A lysine with a long, charged side chain stands at one edge of the site considered here, on a DUF1871 domain-containing protein from Bdellovibrio. From there the site runs across a short loop and a helical face of mostly small side chains to a group of aromatic residues contributed partly by the two ends of the chain. The binder is an antibody Fv.

The target sequence is: MSDQTGYKEVLENLRRYLQHWDPVGVIPNLIKDGHAPSEYDSYAGPLYTLLASGASEEKVEEHLKQCLKYMGLHYVEKRDRAMAKSLHTYFKNSGF

The starting design is: VH: EVQLLESGGGLVQPGGSLRLSCAASGFTSGPGIISWVRQAPGKGLEWVSAIIGGGEYAYYADSVKGRFTISRDNSKNTLYLQMNSLRAEDTAVYYCARQYRYGDEVKDLWGRGTLVTVSS VL: QSVLTQPPSVSAAPGQKVTISCSGSSSIYGSGVLSWYQQLPGTAPKLLIYDDSKRPSGIPDRFSGSKSGTSATLGITGLQTGDEADYYCGTWMISGNRYVFGGGTKLTVL

Here is the predicted structure of the unmutated complex.
Amino acid sequence: MSDQTGYKEVLENLRRYLQHWDPVGVIPNLIKDGHAPSEYDSYAGPLYTLLASGASEEKVEEHLKQCLKYMGLHYVEKRDRAMAKSLHTYFKNSGF
Amino acid sequence: EVQLLESGGGLVQPGGSLRLSCAASGFTSGPGIISWVRQAPGKGLEWVSAIIGGGEYAYYADSVKGRFTISRDNSKNTLYLQMNSLRAEDTAVYYCARQYRYGDEVKDLWGRGTLVTVSS
Amino acid sequence: QSVLTQPPSVSAAPGQKVTISCSGSSSIYGSGVLSWYQQLPGTAPKLLIYDDSKRPSGIPDRFSGSKSGTSATLGITGLQTGDEADYYCGTWMISGNRYVFGGGTKLTVL
């Protein structure tokens, strides 16, 4: 029970971090309009495999930069470096 | 302490099916990736499939897509690989492997492997 | 190509240093975590290096890893006969959600 719930919770929490990050800026309007805030869900799996493979914070930051390039956006150092740090710290502490 | 043990290998004809199992003994904690990796006799390692989270995402090598299905039974702490439409080139030792993050470290576990032979 | 290329074999004498190269595709490989595995004869592989250069507990510091661009290197110093093994690089490919191993390098200690 707890191990399965913990693994599901980690993936769910990664989705929530991505929704909070929201570099396209669409999540508040999706929620306001009654839509699922699922814009970034396809990024959760690749982020999980990167983090579980032992990626450093710097590698997470580079990964976010590549995601932003794919979205047609530029990297914003303060915002996006902070997000990389948050993701890395969260995942590192999730295994205790 | 934690060990992985594969089973279900054997001799099968082309076009046949087998289901491999990977049982974990002991407690595994922390988020990880569980994979099947194969090695044909005298050849290198080939990644086959992986599963993450509670089973939400499954990934496959192009060579096995549509023929193999990875799944897990979390209540039995067991990973499966259903292999259908088997071909001679699927002949290999199949390893179960788990890689997971524990603090600043990554740890890996590998089983001893189970042999699948696809031959007429 | 996204295939990871390694030399088929390398050799060196006990006490010497050897390096093993791993080369891949530039655009996807640059953000991936690169790992190295040791497979001793008749055994399952074992993780030696992850995240390009980090060692799991229990791996001696004579094993080292580095990566520059699309080229990665495993270094082994103070070679011992027990280091005779096959060595593989490997990485998760970001865009494909797939894992790939290099072709492997047989190390012979003469």
């Amino acid at each position: 029970m707890s191990d399965q719930t913990g693994y599901k919770e980690v993936l769910e929490n990664l989705r929530r971090y991505l929704q909070h990050w929201d570099p396209v800026g669409v999540i508040p309007n999706l929620i306001k309009d009654g839509h699922a805030p699922s814009e970034y869900d396809s990024y959760a799996g690749p982020l999980y495999t990167l983090l579980a493979s032992g990626a450093s914070e710097e590698k997470v930051e580079e990964h976010l930069k590549q995601c932003l390039k794919y979205m047609g956006l530029h990297y914003v150092e303060k915002r996006d470096r902070a997000m990389a740090k948050s993701l890395h710290t969260y995942f590192k502490n999730s295994g205790f | 302490e934690v060990q992985l043990l594969e089973s279900g290998g054997g001799l099968v004809q082309p076009g046949g099916s087998l289901r491999l199992s990977c049982a974990a003994s002991g407690f595994t904690s922390g988020p990880g990736i569980i994979s099947w990796v194969r090695q044909a006799p005298g050849k290198g390692l080939e990644w086959v499939s992986a599963i993450i989270g509670g089973g939400e995402y499954a990934y496959y090598a192009d060579s096995v897509k549509g023929r193999f299905t990875i799944s897990r039974d979390n209540s039995k702490n067991t990973l499966y690989l259903q292999m259908n439409s088997l071909r001679a080139e699927d002949t290999a030792v199949y390893y179960c492997a788990r890689q997971y993050r524990y603090g600043d470290e990554v740890k890996d576990l590998w089983g001893r492997g189970t042999l699948v032979t696809v031959s007429s | 190509q996204s295939v990871l290329t390694q030399p088929p074999s390398v050799s060196a004498a006990p006490g010497q240093k050897v390096t093993i190269s791993c080369s891949g595709s530039s655009s996807i490989y640059g953000s991936g975590v690169l790992s190295w595995y040791q497979q001793l004869p008749g055994t399952a592989p074992k993780l030696l290096i992850y995240d390009d250069s980090k060692r799991p507990s229990g791996i001696p510091d004579r094993f080292s890893g580095s990566k520059s661009g699309t080229s990665a290197t495993l270094g082994i110093t103070g070679l011992q006969t027990g280091d005779e093994a096959d060595y593989y690089c490997g990485t998760w490919m970001i865009s494909g959600n797939r894992y790939v191993f290099g072709g492997g390098t047989k190390l012979t200690v003469l």

All structures and outcomes are computed rather than measured, with effects on binding inferred from models of the complex and an assessment of their interfaces. Numbering is sequential along each chain and follows no antibody scheme.

In the starting model, the heavy-chain CDR-H1 and CDR-H2 loops cover the surface around target Y7, L11, Y48 and T49, while CDR-H3 reaches target L51, H88, F91 and K92. The light chain lies over target S53 to S56 and meets the lysine, K59, with a pair of aspartates. Each round modifies the best design so far and is compared with it.

The first round introduces heavy-chain F27→Y + I52→T, and predicted affinity is far lower. Heavy-chain F27, in CDR-H1, only grazes target D3, whereas I52, in CDR-H2, rests against the helical face formed by target G45, Y48 and T49. Threonine is smaller and more polar and plausibly covers that face less well. The variant cannot be placed reliably on the target, however, and the effects of the two substitutions cannot be separated. The starting design is retained.

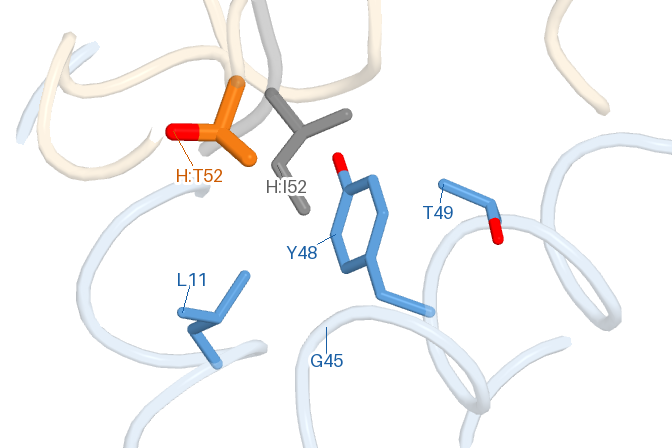
Heavy-chain I52→T, overlaid on the earlier pose near target L11, G45, Y48 and T49, with the old side chain in gray, the new one in orange and target residues in blue. Dashes in these pictures mark polar contacts in a single prediction; the text counts only contacts that most of the models share.

Light-chain D52→Y, in CDR-L2, is predicted to be highly damaging. The aspartate forms a salt bridge with target K59, while the tyrosine can lie against the lysine but offers no opposite charge. The neighbouring light-chain D51 also loses its packing against target G54 and A55. Aromatic bulk thus appears to be a poor replacement for charge pairing here, and the substitution is dropped.

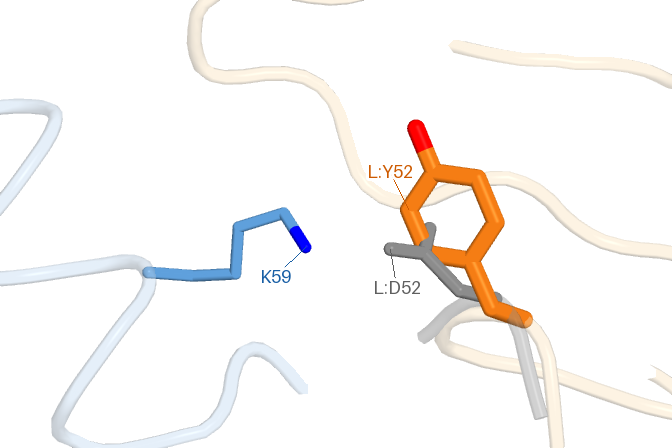
Light-chain D52→Y beside target K59.

Round three makes the adjacent substitution, light-chain D51→S, and predicted binding is greatly reduced. This aspartate fits against target G54 and A55, hydrogen-bonds to the backbone of S56 and pairs with K59. Serine, shorter and neutral, keeps only a glancing contact with target S53. Farther away, heavy-chain R101 gains contact with target A52, but heavy-chain P31 leaves target V10, Y48 and F91. The carboxylate seems to register the light chain on the target loop, and it is kept.

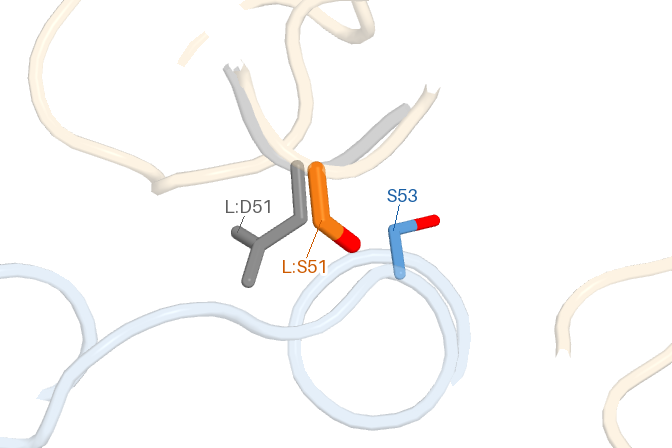
Light-chain D51→S near target S53, with the earlier binder overlaid on the new pose.

Heavy-chain G32→L + R101→Q + D104→Y, together with light-chain S27→Y, is computed to be unfavorable. In CDR-H3, R101 hydrogen-bonds to target H88 and the backbone of L51 and A55, and lies against G54 and F91. Glutamine retains only the F91 contact. Tyrosine at heavy-chain position 104 touches target K92 but gives up the salt bridge to it. Heavy-chain L32 preserves the backbone hydrogen bond to target Y48, and light-chain position 27 has no stable contact in either form. The hydrogen bond from heavy-chain R98 to target Y7 is among the losses elsewhere. The missing polar contacts of CDR-H3 are a likely cause, though none is tested alone, and the set is discarded.

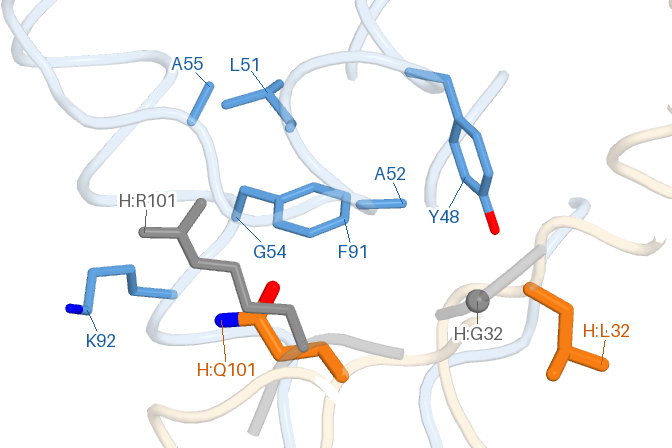
Heavy-chain R101→Q + G32→L among target Y48, L51, A52, G54, A55, F91 and K92.

With heavy-chain G53→Y + light-chain W92→T, the Fv is expected to be a much weaker binder. The CDR-H2 glycine sits just within reach of target Y7, L11 and Y48, where a ring may not fit. The CDR-L3 tryptophan covers target T49 and hydrogen-bonds to S53, a span that threonine is unlikely to match. No dependable model of the complex emerges, so either substitution could be responsible, and the starting design remains the best so far.

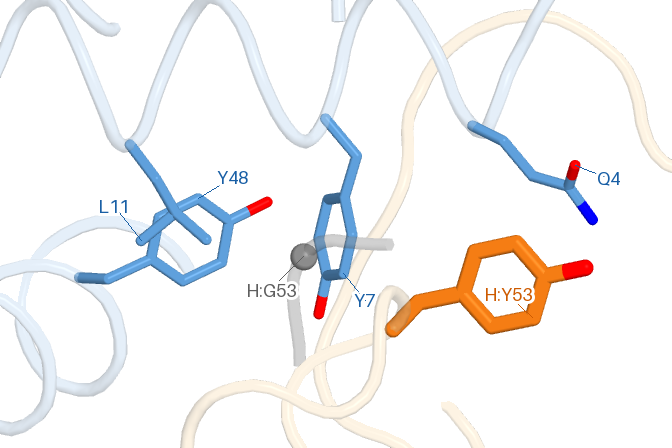
Heavy-chain G53→Y with target Q4, Y7, L11 and Y48.

Round six places heavy-chain T28→Q + G30→N in CDR-H1, and predicted binding is improved. The contacts do not readily explain why. Glutamine brushes target D3, as threonine did along with Y7. Asparagine lightly touches target Y48 and F96, and the glycine's backbone hydrogen bond to Y7 disappears. Heavy-chain P31 loses its packing against target V10, Y48 and F91, while heavy-chain Q99 gains contact with target S53. The loop may simply settle differently. Both substitutions are carried forward.

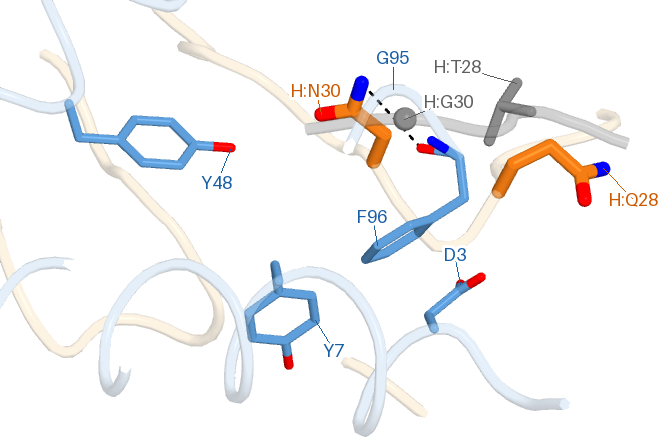
Heavy-chain T28→Q + G30→N near target D3, Y7, Y48, G95 and F96.

On that background, heavy-chain P31→K + Q99→T + G103→N with light-chain I94→L is predicted to be advantageous. Heavy-chain P31 had come to rest on target Y7, whereas the longer, charged lysine forms a salt bridge with target D3 and lies against F96. In CDR-L3, isoleucine contacts only target Q66, but leucine extends along the helix to E62 and H63 and adds a backbone hydrogen bond to H63. Heavy-chain T99 keeps the contact with target S53, N103 finds no lasting partner, and R101 loses its hold on target G54 and A55. The lysine and leucine are plausible contributors, but neither is isolated, and all four substitutions enter the best design so far.

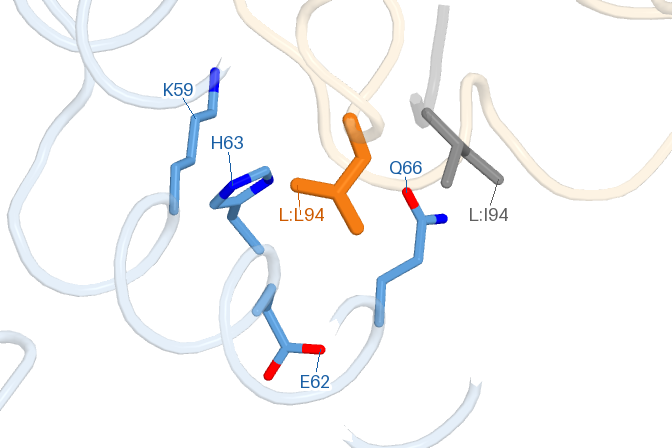
Light-chain I94→L alongside target K59, E62, H63 and Q66.

For heavy-chain E105→G, in CDR-H3, predicted affinity is lower. Neither residue engages the target consistently. Elsewhere, heavy-chain T99 leaves target S53, and light-chain L94 loses its contact with target E62 and its hydrogen bond to H63. New contacts from light-chain S31 to target H63 and from light-chain W92 to target S53 apparently do not compensate. Glycine may loosen the loop and so disturb its neighbours. The glutamate stays.

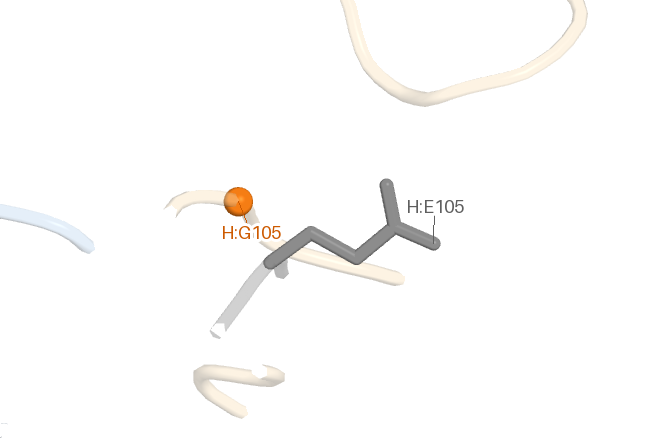
Heavy-chain E105→G, with no target residue close enough to be drawn.

Round nine combines heavy-chain E56→I with light-chain Y50→S + S95→Q + G96→I and is computed to be strongly unfavorable. The CDR-H2 isoleucine nestles against target Y7, K8 and L11, where glutamate had only skimmed Y7. Each altered light-chain position, however, loses its partner. Framework Y50 had covered target G54, and the backbones of S95 and G96 in CDR-L3 had hydrogen-bonded to target Q66 and T49, respectively. Some packing is gained elsewhere, but the hydrogen bonds from heavy-chain G32 to target Y48 and from heavy-chain Y57 to target D41 are lost. Added hydrophobic contact seems not to offset these losses, and a branched residue in place of glycine may reshape CDR-L3. None of the set is adopted.

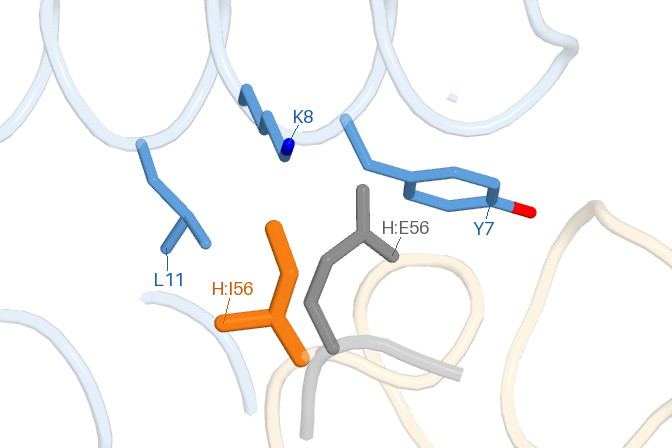
Heavy-chain E56→I with target Y7, K8 and L11, the earlier binder overlaid on the new pose.

Heavy-chain Y102→K gives a design that is expected to be a far weaker binder. Although this CDR-H3 tyrosine lay against target F96 in the starting model, it has no persistent contact in the best design so far, and neither does lysine. The contacts therefore leave the result unexplained. An extra positive charge beside heavy-chain R101, or the loss of aromatic support within the loop, may be responsible. Tyrosine is retained.

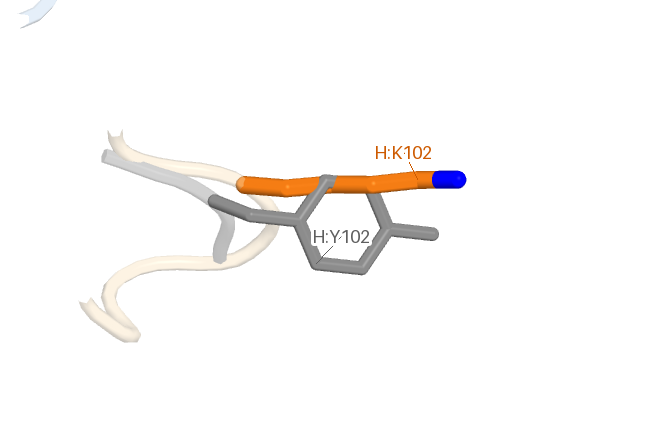
Heavy-chain Y102→K, with the earlier binder overlaid on the new pose and no target residue near enough to show.

In round eleven, heavy-chain G53→S + T99→I and light-chain D51→R + L94→M are together predicted to be severely damaging. The variant has no trustworthy pose, so only the earlier contacts can be interpreted. Arginine would remove the carboxylate that binds target S56 and K59 and put a positive charge near the lysine, a reading consistent with the result for light-chain D51→S. The other substitutions alter positions facing target Y7, S53 and H63 and may also contribute. All are rejected.

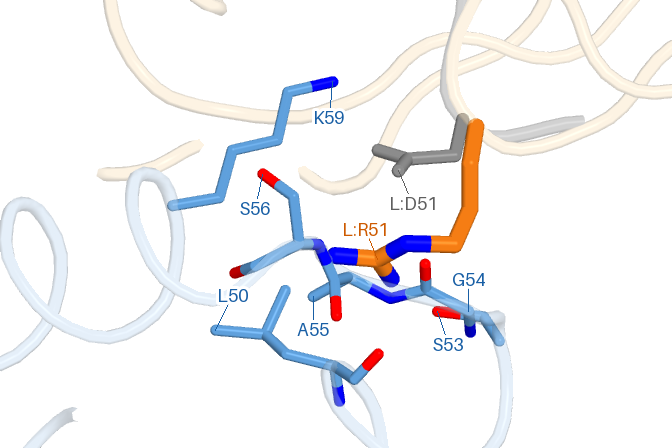
Light-chain D51→R, overlaid on the earlier pose beside target L50, S53 to S56 and K59.

After heavy-chain G53→Y + G54→Y, predicted binding is sharply reduced, and the complex again cannot be modelled with confidence. Both CDR-H2 glycines lie at the edge of contact with target Y7, and the first also with L11. Large rings could crowd this approach or hinder a turn that glycine readily adopts. Every variant so far at heavy-chain position 53 fits that interpretation, although each carries other substitutions. The glycines remain.

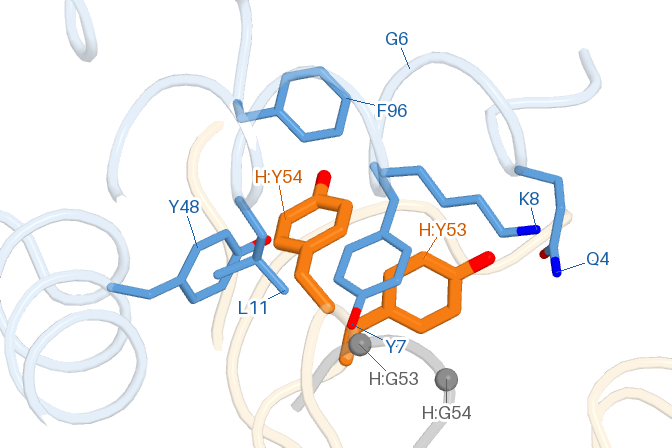
Heavy-chain G53→Y + G54→Y, overlaid on the earlier pose near target residues including Y7, K8, L11 and Y48.

Light-chain Y29→F removes a single hydroxyl from CDR-L1, and predicted affinity is lower. Neither ring makes stable contact with the target. Heavy-chain N74 gains contact with target Q4 and heavy-chain T99 loses target S53, but these distant shifts offer no clear explanation. The hydroxyl may help organize the loop internally, and it is preserved.

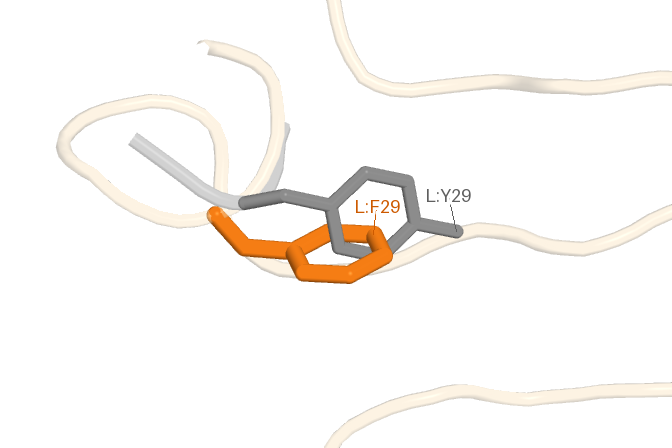
Light-chain Y29→F, with no target residue within drawing range.

Heavy-chain D108→E, at the base of CDR-H3, is computed to be very unfavorable. The aspartate has no sustained contact with the target, yet the variant yields no reliable binding orientation. Interface contacts cannot account for this. Because the charge is conserved, the extra methylene may disturb a local geometry that supports the loop. The best design so far is unchanged.

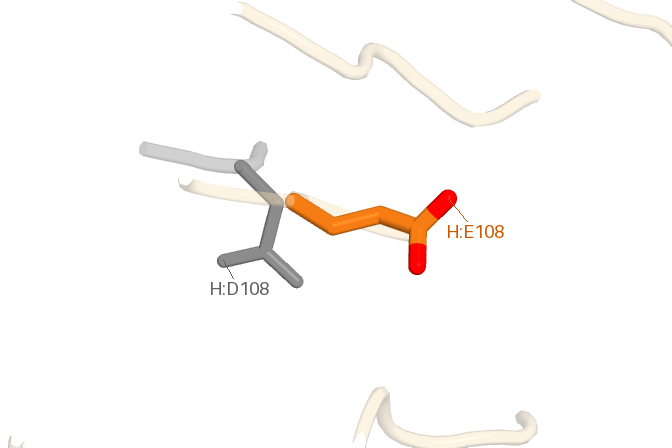
Heavy-chain D108→E, with no target residue close enough to appear.

Round fifteen introduces heavy-chain I34→D in CDR-H1, and predicted affinity is higher. Neither side chain holds the target directly, but the preceding stretch of the loop gains hydrogen bonds: heavy-chain Q28 to target Y7, heavy-chain S29 to the backbone of target F96, and heavy-chain N30 to the backbone of target G6. Packing is lost between heavy-chain K31 and target F96, heavy-chain T99 and target S53, and light-chain L94 and target E62. The aspartate probably acts indirectly, favoring a loop conformation that presents its polar groups to the target. It is carried forward.

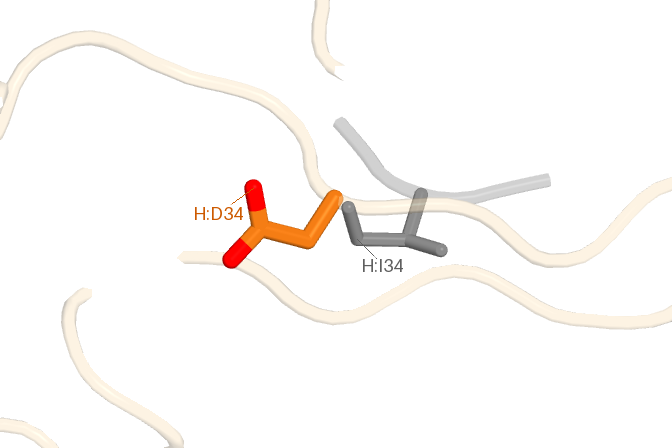
Heavy-chain I34→D, with no target residue near enough to be drawn.

This design is the best overall and is expected to be a much stronger binder than the starting Fv, with a confidently modelled interface. It carries heavy-chain T28→Q + G30→N + P31→K + I34→D + Q99→T + G103→N and light-chain I94→L.

Its sequence is: VH: EVQLLESGGGLVQPGGSLRLSCAASGFQSNKGIDSWVRQAPGKGLEWVSAIIGGGEYAYYADSVKGRFTISRDNSKNTLYLQMNSLRAEDTAVYYCARTYRYNDEVKDLWGRGTLVTVSS VL: QSVLTQPPSVSAAPGQKVTISCSGSSSIYGSGVLSWYQQLPGTAPKLLIYDDSKRPSGIPDRFSGSKSGTSATLGITGLQTGDEADYYCGTWMLSGNRYVFGGGTKLTVL

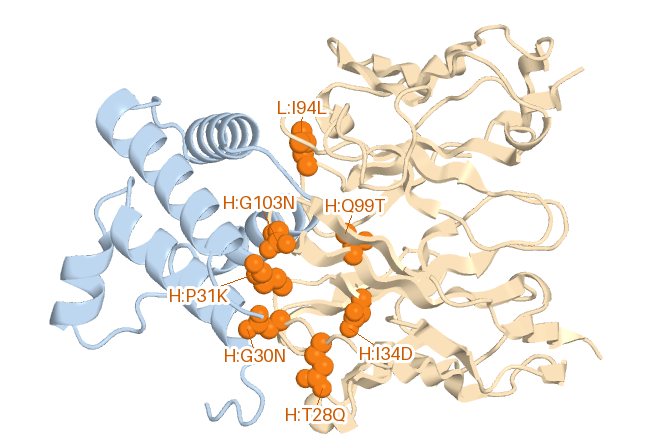
The whole final complex, with the target in pale blue, the binder in pale orange and the side chains that differ from the start as orange spheres.

The predictions favor a binder that meets target K59 and the adjoining loop with carboxylates. The aspartates at light-chain positions 51 and 52 have the clearest support, since each is tested alone. On the evidence of combined substitutions, CDR-H3 is best served by heavy-chain R101, a long donor that reaches the target backbone at L51, G54 and A55, and by heavy-chain D104 opposite target K92. The helical face from target G45 to A52 is covered in the model by hydrophobic and aromatic side chains, namely heavy-chain I33, I52 and Y57 and light-chain W92. Near the two ends of the target chain, the predictions prefer a polar CDR-H1, apparently supported by heavy-chain D34. Here heavy-chain Q28, S29 and N30 supply hydrogen bonds, and heavy-chain K31 now reaches the backbone of target F91, K92 and S94.

The predictions disfavor removing or reversing the negative charge beside target K59 and, less certainly, adding bulk at heavy-chain G53 and G54 or light-chain G96. They also caution against treating residues without target contacts as free to vary, since the substitutions tried at heavy-chain Y102, E105 and D108 and light-chain Y29 all reduce predicted binding, even where the chemical change is small.